Q: What surface of the target, an FHA domain-containing protein from an Armatimonadota bacterium, does this nanobody cover?

Target: MRNDPSDPKRRQELEDTQLLRRALSGEAARQTQAQWATQCTVEVYDVEGNLLEMRTVPAEGLTIGRAADRDLRLPDRTVSRQHARIERVDGRYYLDDTGSLNDTLIDGEPVRGRAQLYDGATLTVGLHQLRITVR

Starting nanobody, numbered sequentially: QVQLQESGGGLVQAGGSLRLSCAASGSLSSDSRMGWYRQAPGKLRELVAAITSSGGTNYADSVKGRFTISRDNAKNTVYLQMNSLKAEDTAVYYCNARQRVDDYMYLYWGQGTQVTVSS

This is the structural model for those sequences.
């Protein structure tokens, strides 16, 4: 896979960022802010569209499921006991479906493998909807 | 495995009517529930109406009196008659079916059909 600098930004860096770099030539820098997320917030909605709670994804990640030991517990039979998880890796947030019966959807599409979360995404977990803010 | 196919969407003027259909292929249990959800851009998907195989119905408050859900068990098809349509009814309408198996509720979704209400 390639990471092309027509977005020279890109990412380079990841590691770094540049930040500092911006007084710089017209080509690279701390867009780190666009690539390097510092917070992920989850708004949890019921089937009627009522906001049930808001959570910030902690550094160790957020497990989602019907089981009582999940960080975000959704006690609905359309939700698997160990349904999904959100984790932070290298400054980005990812969603992983951990073997759910009814899939986990991002904006209507089933998650395959580990998928990067983006600002404004809506997850579907059973009959619940989770609105994601990444900044 | 159950597959759902919606039809009947389209463009309609405010005050008009549309009838949506959703045919299910595959086996739904006798205690299954079918229904319709809708989603407008930037909004969450919301329940519109649901019906059990025995004919019990449930409607969102925003559509009561204007929409009627019905079910033909022989054709395994659910219908949504939408009358007195308003601009805020504009959305993609999704057929849904659910049935309980042991400790789980299986969910099935159609691909969606667009309804656009012009003013």
């Amino acid at each position: 896979m390639r990471n092309d600098p027509s977005d020279p930004k890109r990412r380079q860096e990841l590691e770094d960022t540049q930040l500092l770099r911006r007084a710089l030539s017209g080509e690279a820098a701390r867009q780190t802010q666009a690539q390097w997320a510092t917070q992920c917030t989850v708004e949890v909605y019921d089937v009627e569209g009522n906001l049930l709670e808001m959570r910030t994804v902690p550094a160790e990640g957020l497990t989602i499921g019907r089981a009582a030991d999940r960080d975000l517990r959704l006690p609905d039979r359309t939700v698997s006991r160990q349904h999904a998880r959100i984790e932070r890796v290298d400054g980005r947030y990812y969603l992983d479906d951990t073997g759910s019966l009814n899939d986990t959807l991002i904006d209507g599409e089933p998650v395959r493998g580990r998928a990067q979360l983006y600002d404004g995404a809506t997850l579907t977990v059973g009959l619940h909807q989770l609105r994601i803010t990444v900044r | 495995q159950v597959q759902l196919q919606e039809s009947g969407g389209g463009l309609v003027q405010a005050g008009g009517s549309l009838r949506l259909s959703c045919a299910a292929s595959g086996s739904l249990s006798s205690d299954s529930r079918m229904g319709w959800y809708r989603q407008a851009p930037g909004k969450l998907r919301e329940l519109v109406a649901a019906i059990t195989s025995s004919g019990g119905t449930n409607y969102a408050d925003s559509v009561k009196g204007r929409f009627t859900i019905s079910r033909d068990n022989a054709k395994n098809t659910v219908y949504l008659q939408m009358n007195s349509l308003k601009a805020e009814d504009t959305a993609v309408y999704y057929c849904n079916a659910r049935q309980r198996v042991d400790d789980y509720m299986y969910l099935y979704w159609g691909q969606g059909t667009q309804v656009t209400v012009s003013s």

A: Its CDR3 lies across target loops bearing Arg66, Arg77, Thr78, Leu101, Asn102, Gly126 and Leu127, while its framework meets strand residues Tyr45 and Gln129. All structures and outcomes here are predicted, not measured.

Q: The first round swaps the binder's Arg98 to Ile and Tyr104 to Ala, both in CDR3. They graze the target's Leu127 and rest on its Leu101, respectively.

A: A predicted gain makes this the current lead. Ile98 packs against target Thr78 and Leu127, plausibly suiting that partly nonpolar patch, while Ala104 only brushes Leu101. Binder framework residues Tyr37 and Leu47 engage target Val47, although binder Asp103 loses its salt bridge to Arg66.

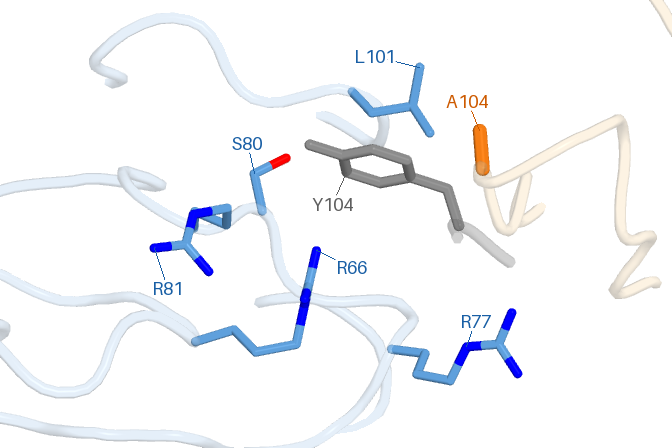
Tyr104 to Ala near target Arg66, Arg77 and Leu101, with the old side chain gray, the new orange and target residues blue. Here and below, any dashes link polar atoms that lie close in one sampled model; a bond that most other predictions lack is treated as absent in the text.

Q: What about Arg33 to Tyr in CDR1, with Asp103 to Asn? The old residues just reach target Leu127 and Arg77, respectively.

A: The prediction is a loss. Neither replacement holds a steady contact. Removing a negative charge near the target's arginines may be costly.

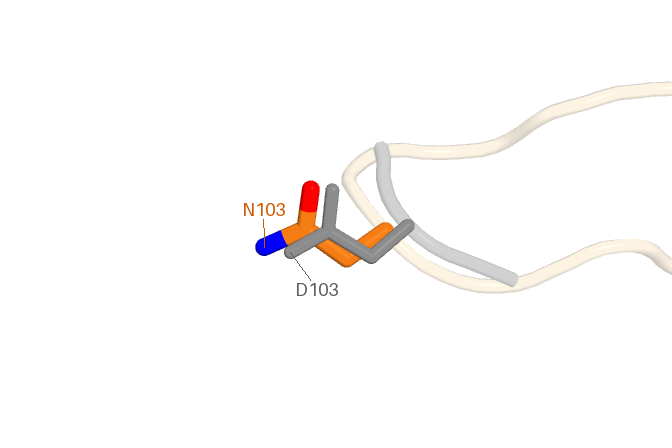
Asp103 to Asn, with no target residue close enough to draw.

Q: Next come Ile98 to Tyr, Tyr106 to His and Leu107 to Asn. Ile98 touches target Thr78 and Leu127, Tyr106 covers Leu101, and Leu107 nestles among Thr78, Asn102, Gly126 and Leu127.

A: A large predicted loss follows, with no reliable binding mode. Polar Asn may be ill-suited to the niche leucine fills, though the other swaps could contribute.

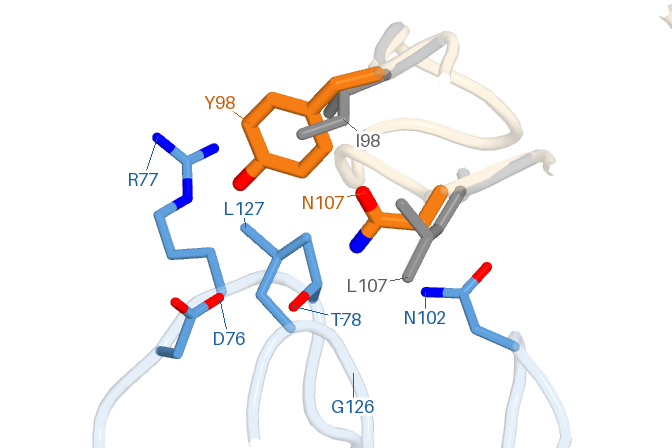
Leu107 to Asn and Ile98 to Tyr, overlaid on the earlier pose near target Thr78, Asn102 and Leu127.

Q: And Arg100 to Tyr, Met105 to Arg and Tyr106 to Phe? Arg100 sits near target Arg77, Met105 lies against Arg77 and Thr78, and Tyr106 against Leu101.

A: This brings a large predicted loss, and the binder's placement becomes uncertain. Arg105 would put positive charge beside target Arg77, so repulsion is plausible.

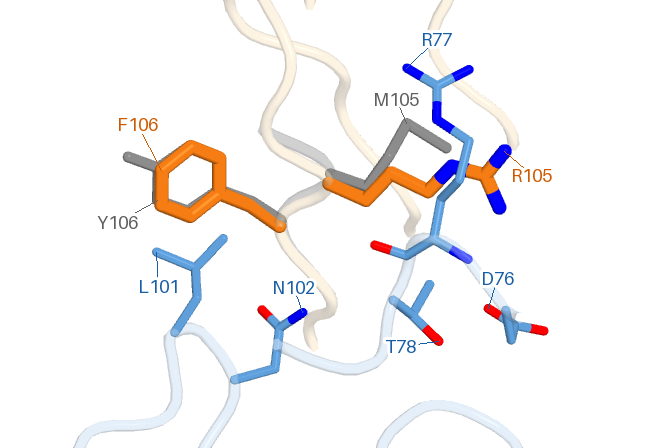
Met105 to Arg and Tyr106 to Phe, overlaid on the earlier pose near target Arg77 and Leu101.

Q: How about Ala104 to Gln and Met105 to Tyr? Ala104 skims target Leu101; Met105 contacts Arg77 and Thr78, its backbone hydrogen-bonding to Asn102.

A: The pair is a predicted gain and becomes the current lead. Gln104 reaches Leu101 properly, and Tyr105 lies against Arg77, keeping the Asn102 bond. Aromatic rings pair well with arginine, which may help. Binder Trp109 also settles on target Leu127.

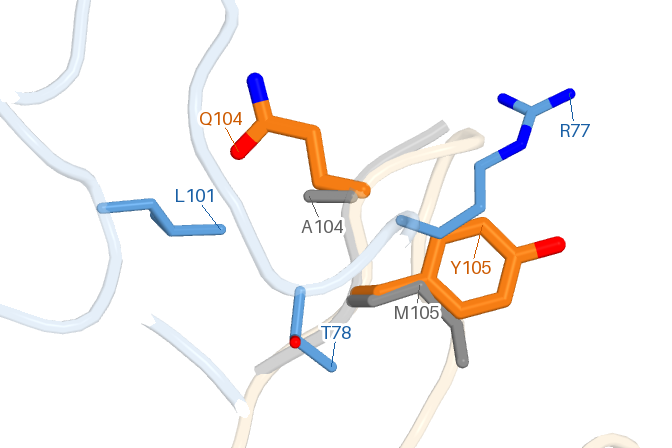
Met105 to Tyr and Ala104 to Gln near target Arg77, Thr78 and Leu101.

Q: What of Asp103 to Leu with Tyr105 to Phe? Both old residues meet target Arg77, the aspartate only faintly.

A: The predicted loss is large. The binder shifts, Leu103 finds no steady partner, and Phe105 keeps Arg77 but loses the Asn102 bond. Again, removing the acid may matter.

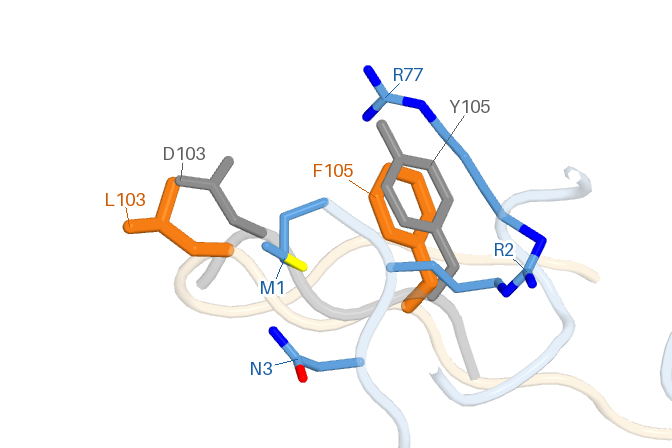
Tyr105 to Phe and Asp103 to Leu, with the old binder overlaid on the new pose, near target Met1, Arg2 and Arg77.

Q: Suppose two residues trade places: Gln104 to Tyr and Tyr105 to Gln. They currently lean on target Leu101 and Arg77, respectively.

A: That is a predicted loss. Both contacts persist and the Arg66 salt bridge returns, but binder Ile98 leaves Thr78 and Trp109 leaves Leu127. The reduced packing may outweigh the added polar bonding.

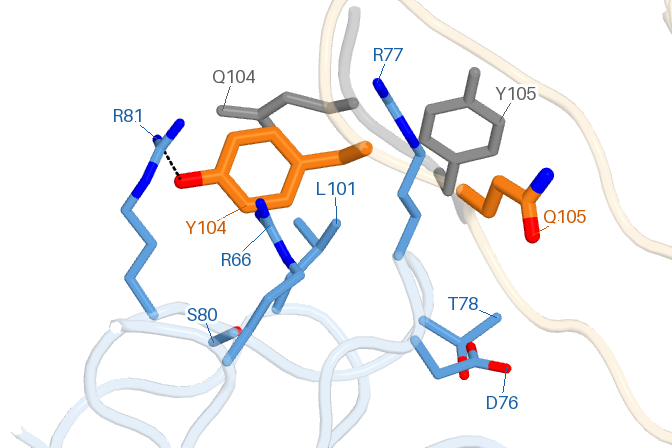
Tyr105 to Gln and Gln104 to Tyr near target Arg66, Arg77 and Leu101.

Q: What follows from Ile98 to Ser and Leu107 to Ala? Both originals press on target Thr78 and Leu127.

A: A large predicted loss, without a dependable docking position. Shortening both side chains probably leaves that patch poorly filled.

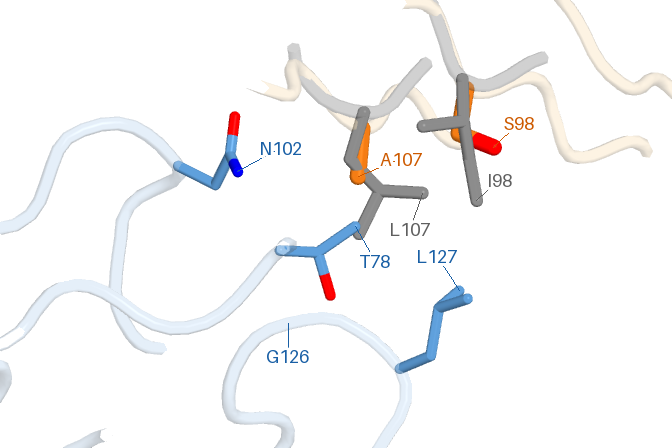
Leu107 to Ala and Ile98 to Ser near target Thr78, Gly126 and Leu127.

Q: Now take Ser32 to Gly, Ile98 to Lys and Gln104 to Tyr. Ser32, in CDR1, has no steady partner; Ile98 meets target Thr78 and Leu127, and Gln104 meets Leu101.

A: Here too the predicted loss is large. No trustworthy complex emerges, so contacts cannot identify the cause.

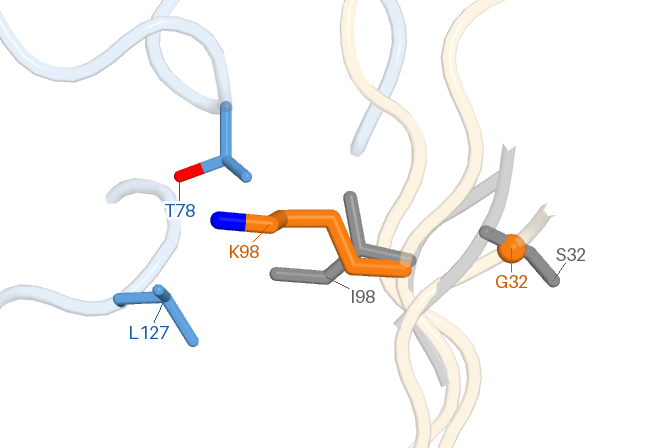
Ile98 to Lys and Ser32 to Gly, overlaid on the earlier pose near target Thr78 and Leu127.

Q: And Tyr105 to Phe with Tyr106 to Glu, where the tyrosines rest on target Arg77 and Leu101?

A: The prediction is essentially unchanged, so the current lead stays. Both contacts survive and the Arg66 salt bridge forms, perhaps offsetting binder Ile98's lost packing. Phe105's tolerance here casts more suspicion on Leu103 earlier.

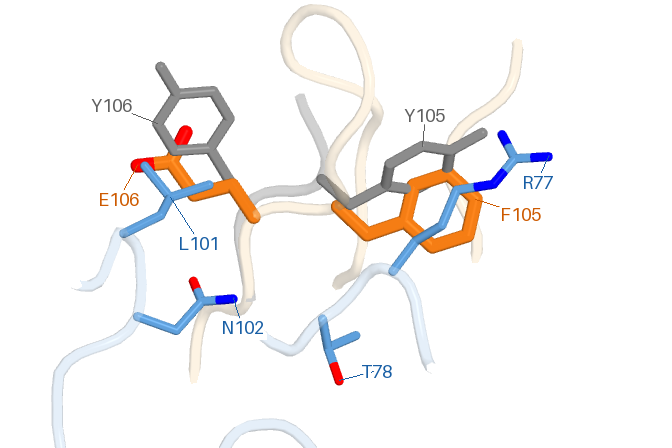
Tyr105 to Phe and Tyr106 to Glu near target Arg77, Thr78 and Leu101.

Q: Consider Ile98 to Leu and Tyr106 to Asn. The former contacts target Thr78 and Leu127, the latter Leu101.

A: They produce a predicted loss. Asn106 still meets Leu101, but Leu98 only grazes its partners. New hydrogen bonds from binder Gln104 to target Arg66 and Ser80 apparently do not compensate.

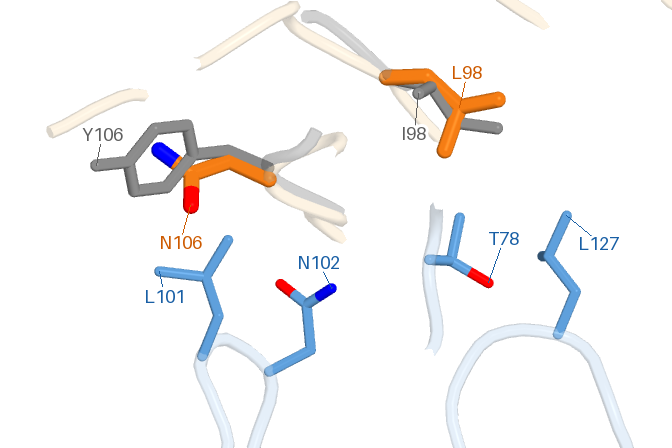
Ile98 to Leu and Tyr106 to Asn near target Thr78, Leu101 and Leu127.

Q: What about Tyr105 to Arg and Tyr106 to His, replacing the rings against target Arg77 and Leu101?

A: The result is a large predicted loss, with no convincing placement. Repulsion between binder Arg105 and target Arg77 is again plausible, but His106 has also appeared in a large loss before.

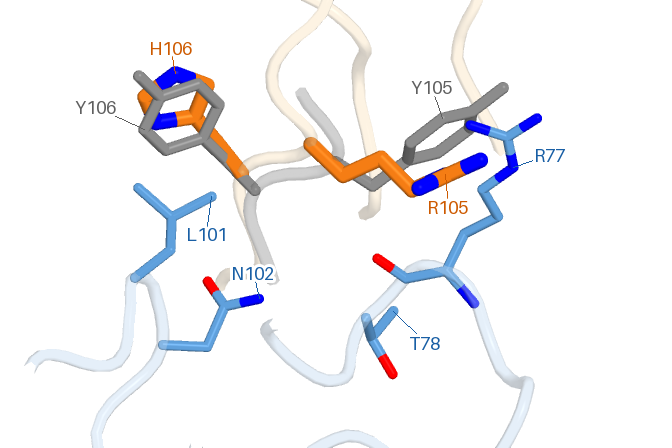
Tyr105 to Arg and Tyr106 to His, overlaid on the earlier pose near target Arg77 and Leu101.

Q: Then Tyr105 to Trp and Leu107 to Ile? Tyr105 lies on target Arg77, and Leu107 fills the niche beside Gly126.

A: A loss is predicted. Both replacements retain their partners, but binder Trp109 loses target Leu127. Altered bulk or branching may disturb the neighboring fit.

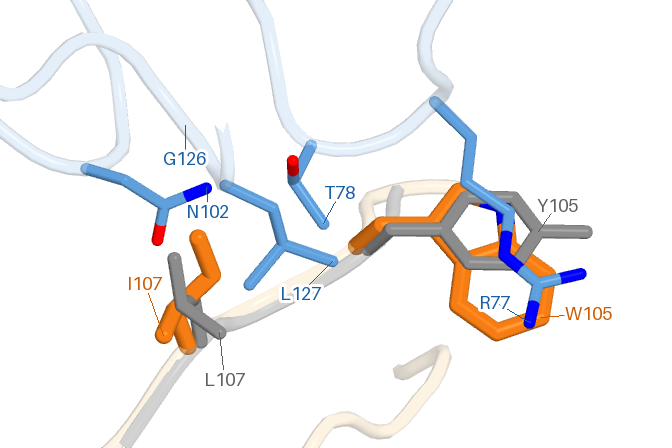
Leu107 to Ile and Tyr105 to Trp near target Arg77, Thr78 and Leu127.

Q: How do Asn96 to Thr, Ile98 to Val and Tyr105 to Asn fare? These CDR3 residues respectively brush target Leu127, contact Thr78 and Leu127, and lean on Arg77.

A: They suffer a large predicted loss. Thr96 and Val98 lose Leu127, while Asn105 keeps Arg77. Binder Arg100 also crowds target Arg77, so repulsion may compound the thinner packing.

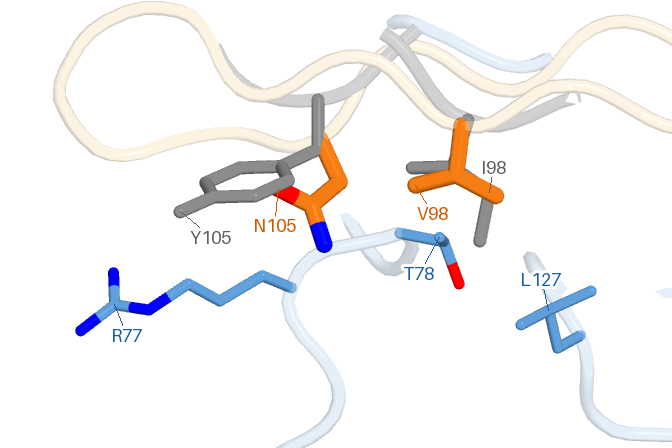
Tyr105 to Asn and Ile98 to Val near target Arg77, Thr78 and Leu127.

Q: What about Ile98 to Arg, Arg100 to Lys and Tyr106 to Arg? Ile98 touches target Thr78 and Leu127, Arg100 nothing steadily, and Tyr106 Leu101.

A: With a predicted gain, this becomes the current lead. Arg98 just reaches Thr78, Lys100 stays free, and Arg106 rests on Leu101. The binder shifts: its Tyr37 packs against target Leu127 and its Gln104 hydrogen-bonds to Ser80. That repositioning may explain the gain, and suggests Ile98's packing is dispensable.

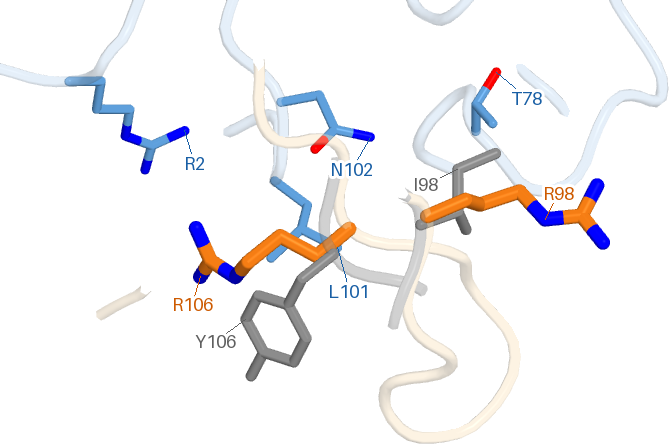
Tyr106 to Arg and Ile98 to Arg, with the old binder overlaid on the new pose, near target Thr78 and Leu101.

Q: And Arg98 to Ser, Gln104 to Val and Arg106 to Glu? Arg98 skims target Thr78, Gln104 bonds to Ser80, and both Gln104 and Arg106 touch Leu101.

A: The predicted loss is large, leaving no credible arrangement. Valine cannot make glutamine's side-chain hydrogen bonds, though its part is not isolated.

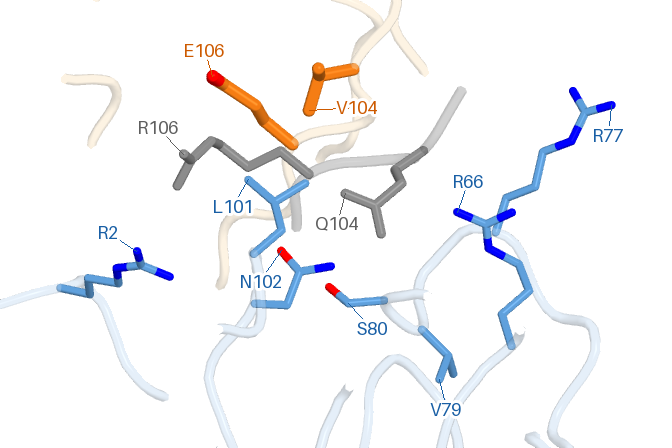
Gln104 to Val and Arg106 to Glu, overlaid on the earlier pose near target Ser80 and Leu101.

Q: What of Tyr105 to Met, Arg106 to Tyr and Leu107 to Ala? They occupy target Arg77 and Thr78, Leu101, and the Gly126 niche, respectively.

A: Another large predicted loss, with placement unresolved. Met105 and Tyr106 were accommodated earlier, making the shortened side chain at 107 the likeliest cause.

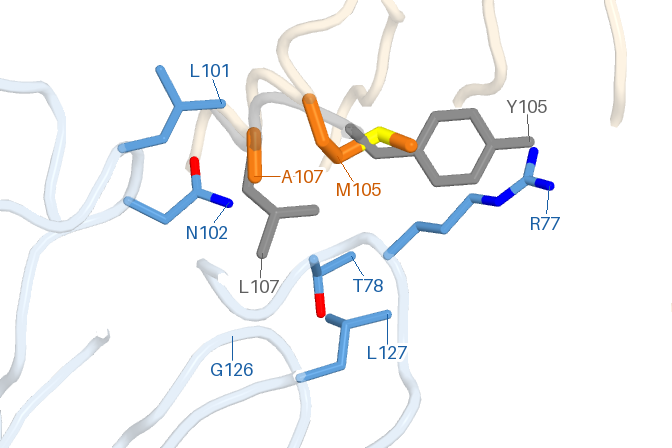
Tyr105 to Met and Leu107 to Ala, overlaid on the earlier pose near target Arg77, Thr78 and Leu127.

Q: Which design comes out best?

A: The current lead, a large predicted gain over the start, with a confidently modelled interface. It carries Arg100 to Lys, Tyr104 to Gln, Met105 to Tyr and Tyr106 to Arg; position 98 is back to Arg.

Final nanobody: QVQLQESGGGLVQAGGSLRLSCAASGSLSSDSRMGWYRQAPGKLRELVAAITSSGGTNYADSVKGRFTISRDNAKNTVYLQMNSLKAEDTAVYYCNARQKVDDQYRLYWGQGTQVTVSS

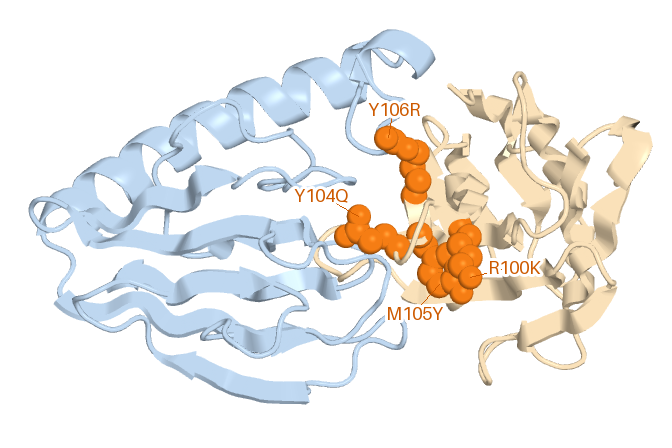
The final complex, with the target pale blue, the binder pale orange and changed side chains as orange spheres.

Q: What does this target want from a binder?

A: The predictions favor a CDR3 with Leu107 filling the niche among target Thr78, Asn102, Gly126 and Leu127, and Tyr105, or perhaps Phe, against Arg77. Both positions anchor to Asn102 through their backbones. Acidic Asp103 pairs with target Arg66, polar Gln104 bonds to Ser80, and varied side chains at 106 can cover Leu101. From the binder's framework, Tyr37 and Trp109 pack on target Leu127, Leu47 meets Val47, and Leu44 and Arg45 hold Gln129.

Since swaps always came in groups, the cautions are inferences: the predictions disfavor small or polar residues at 107, positive charge at 105, and removing the acid at 103.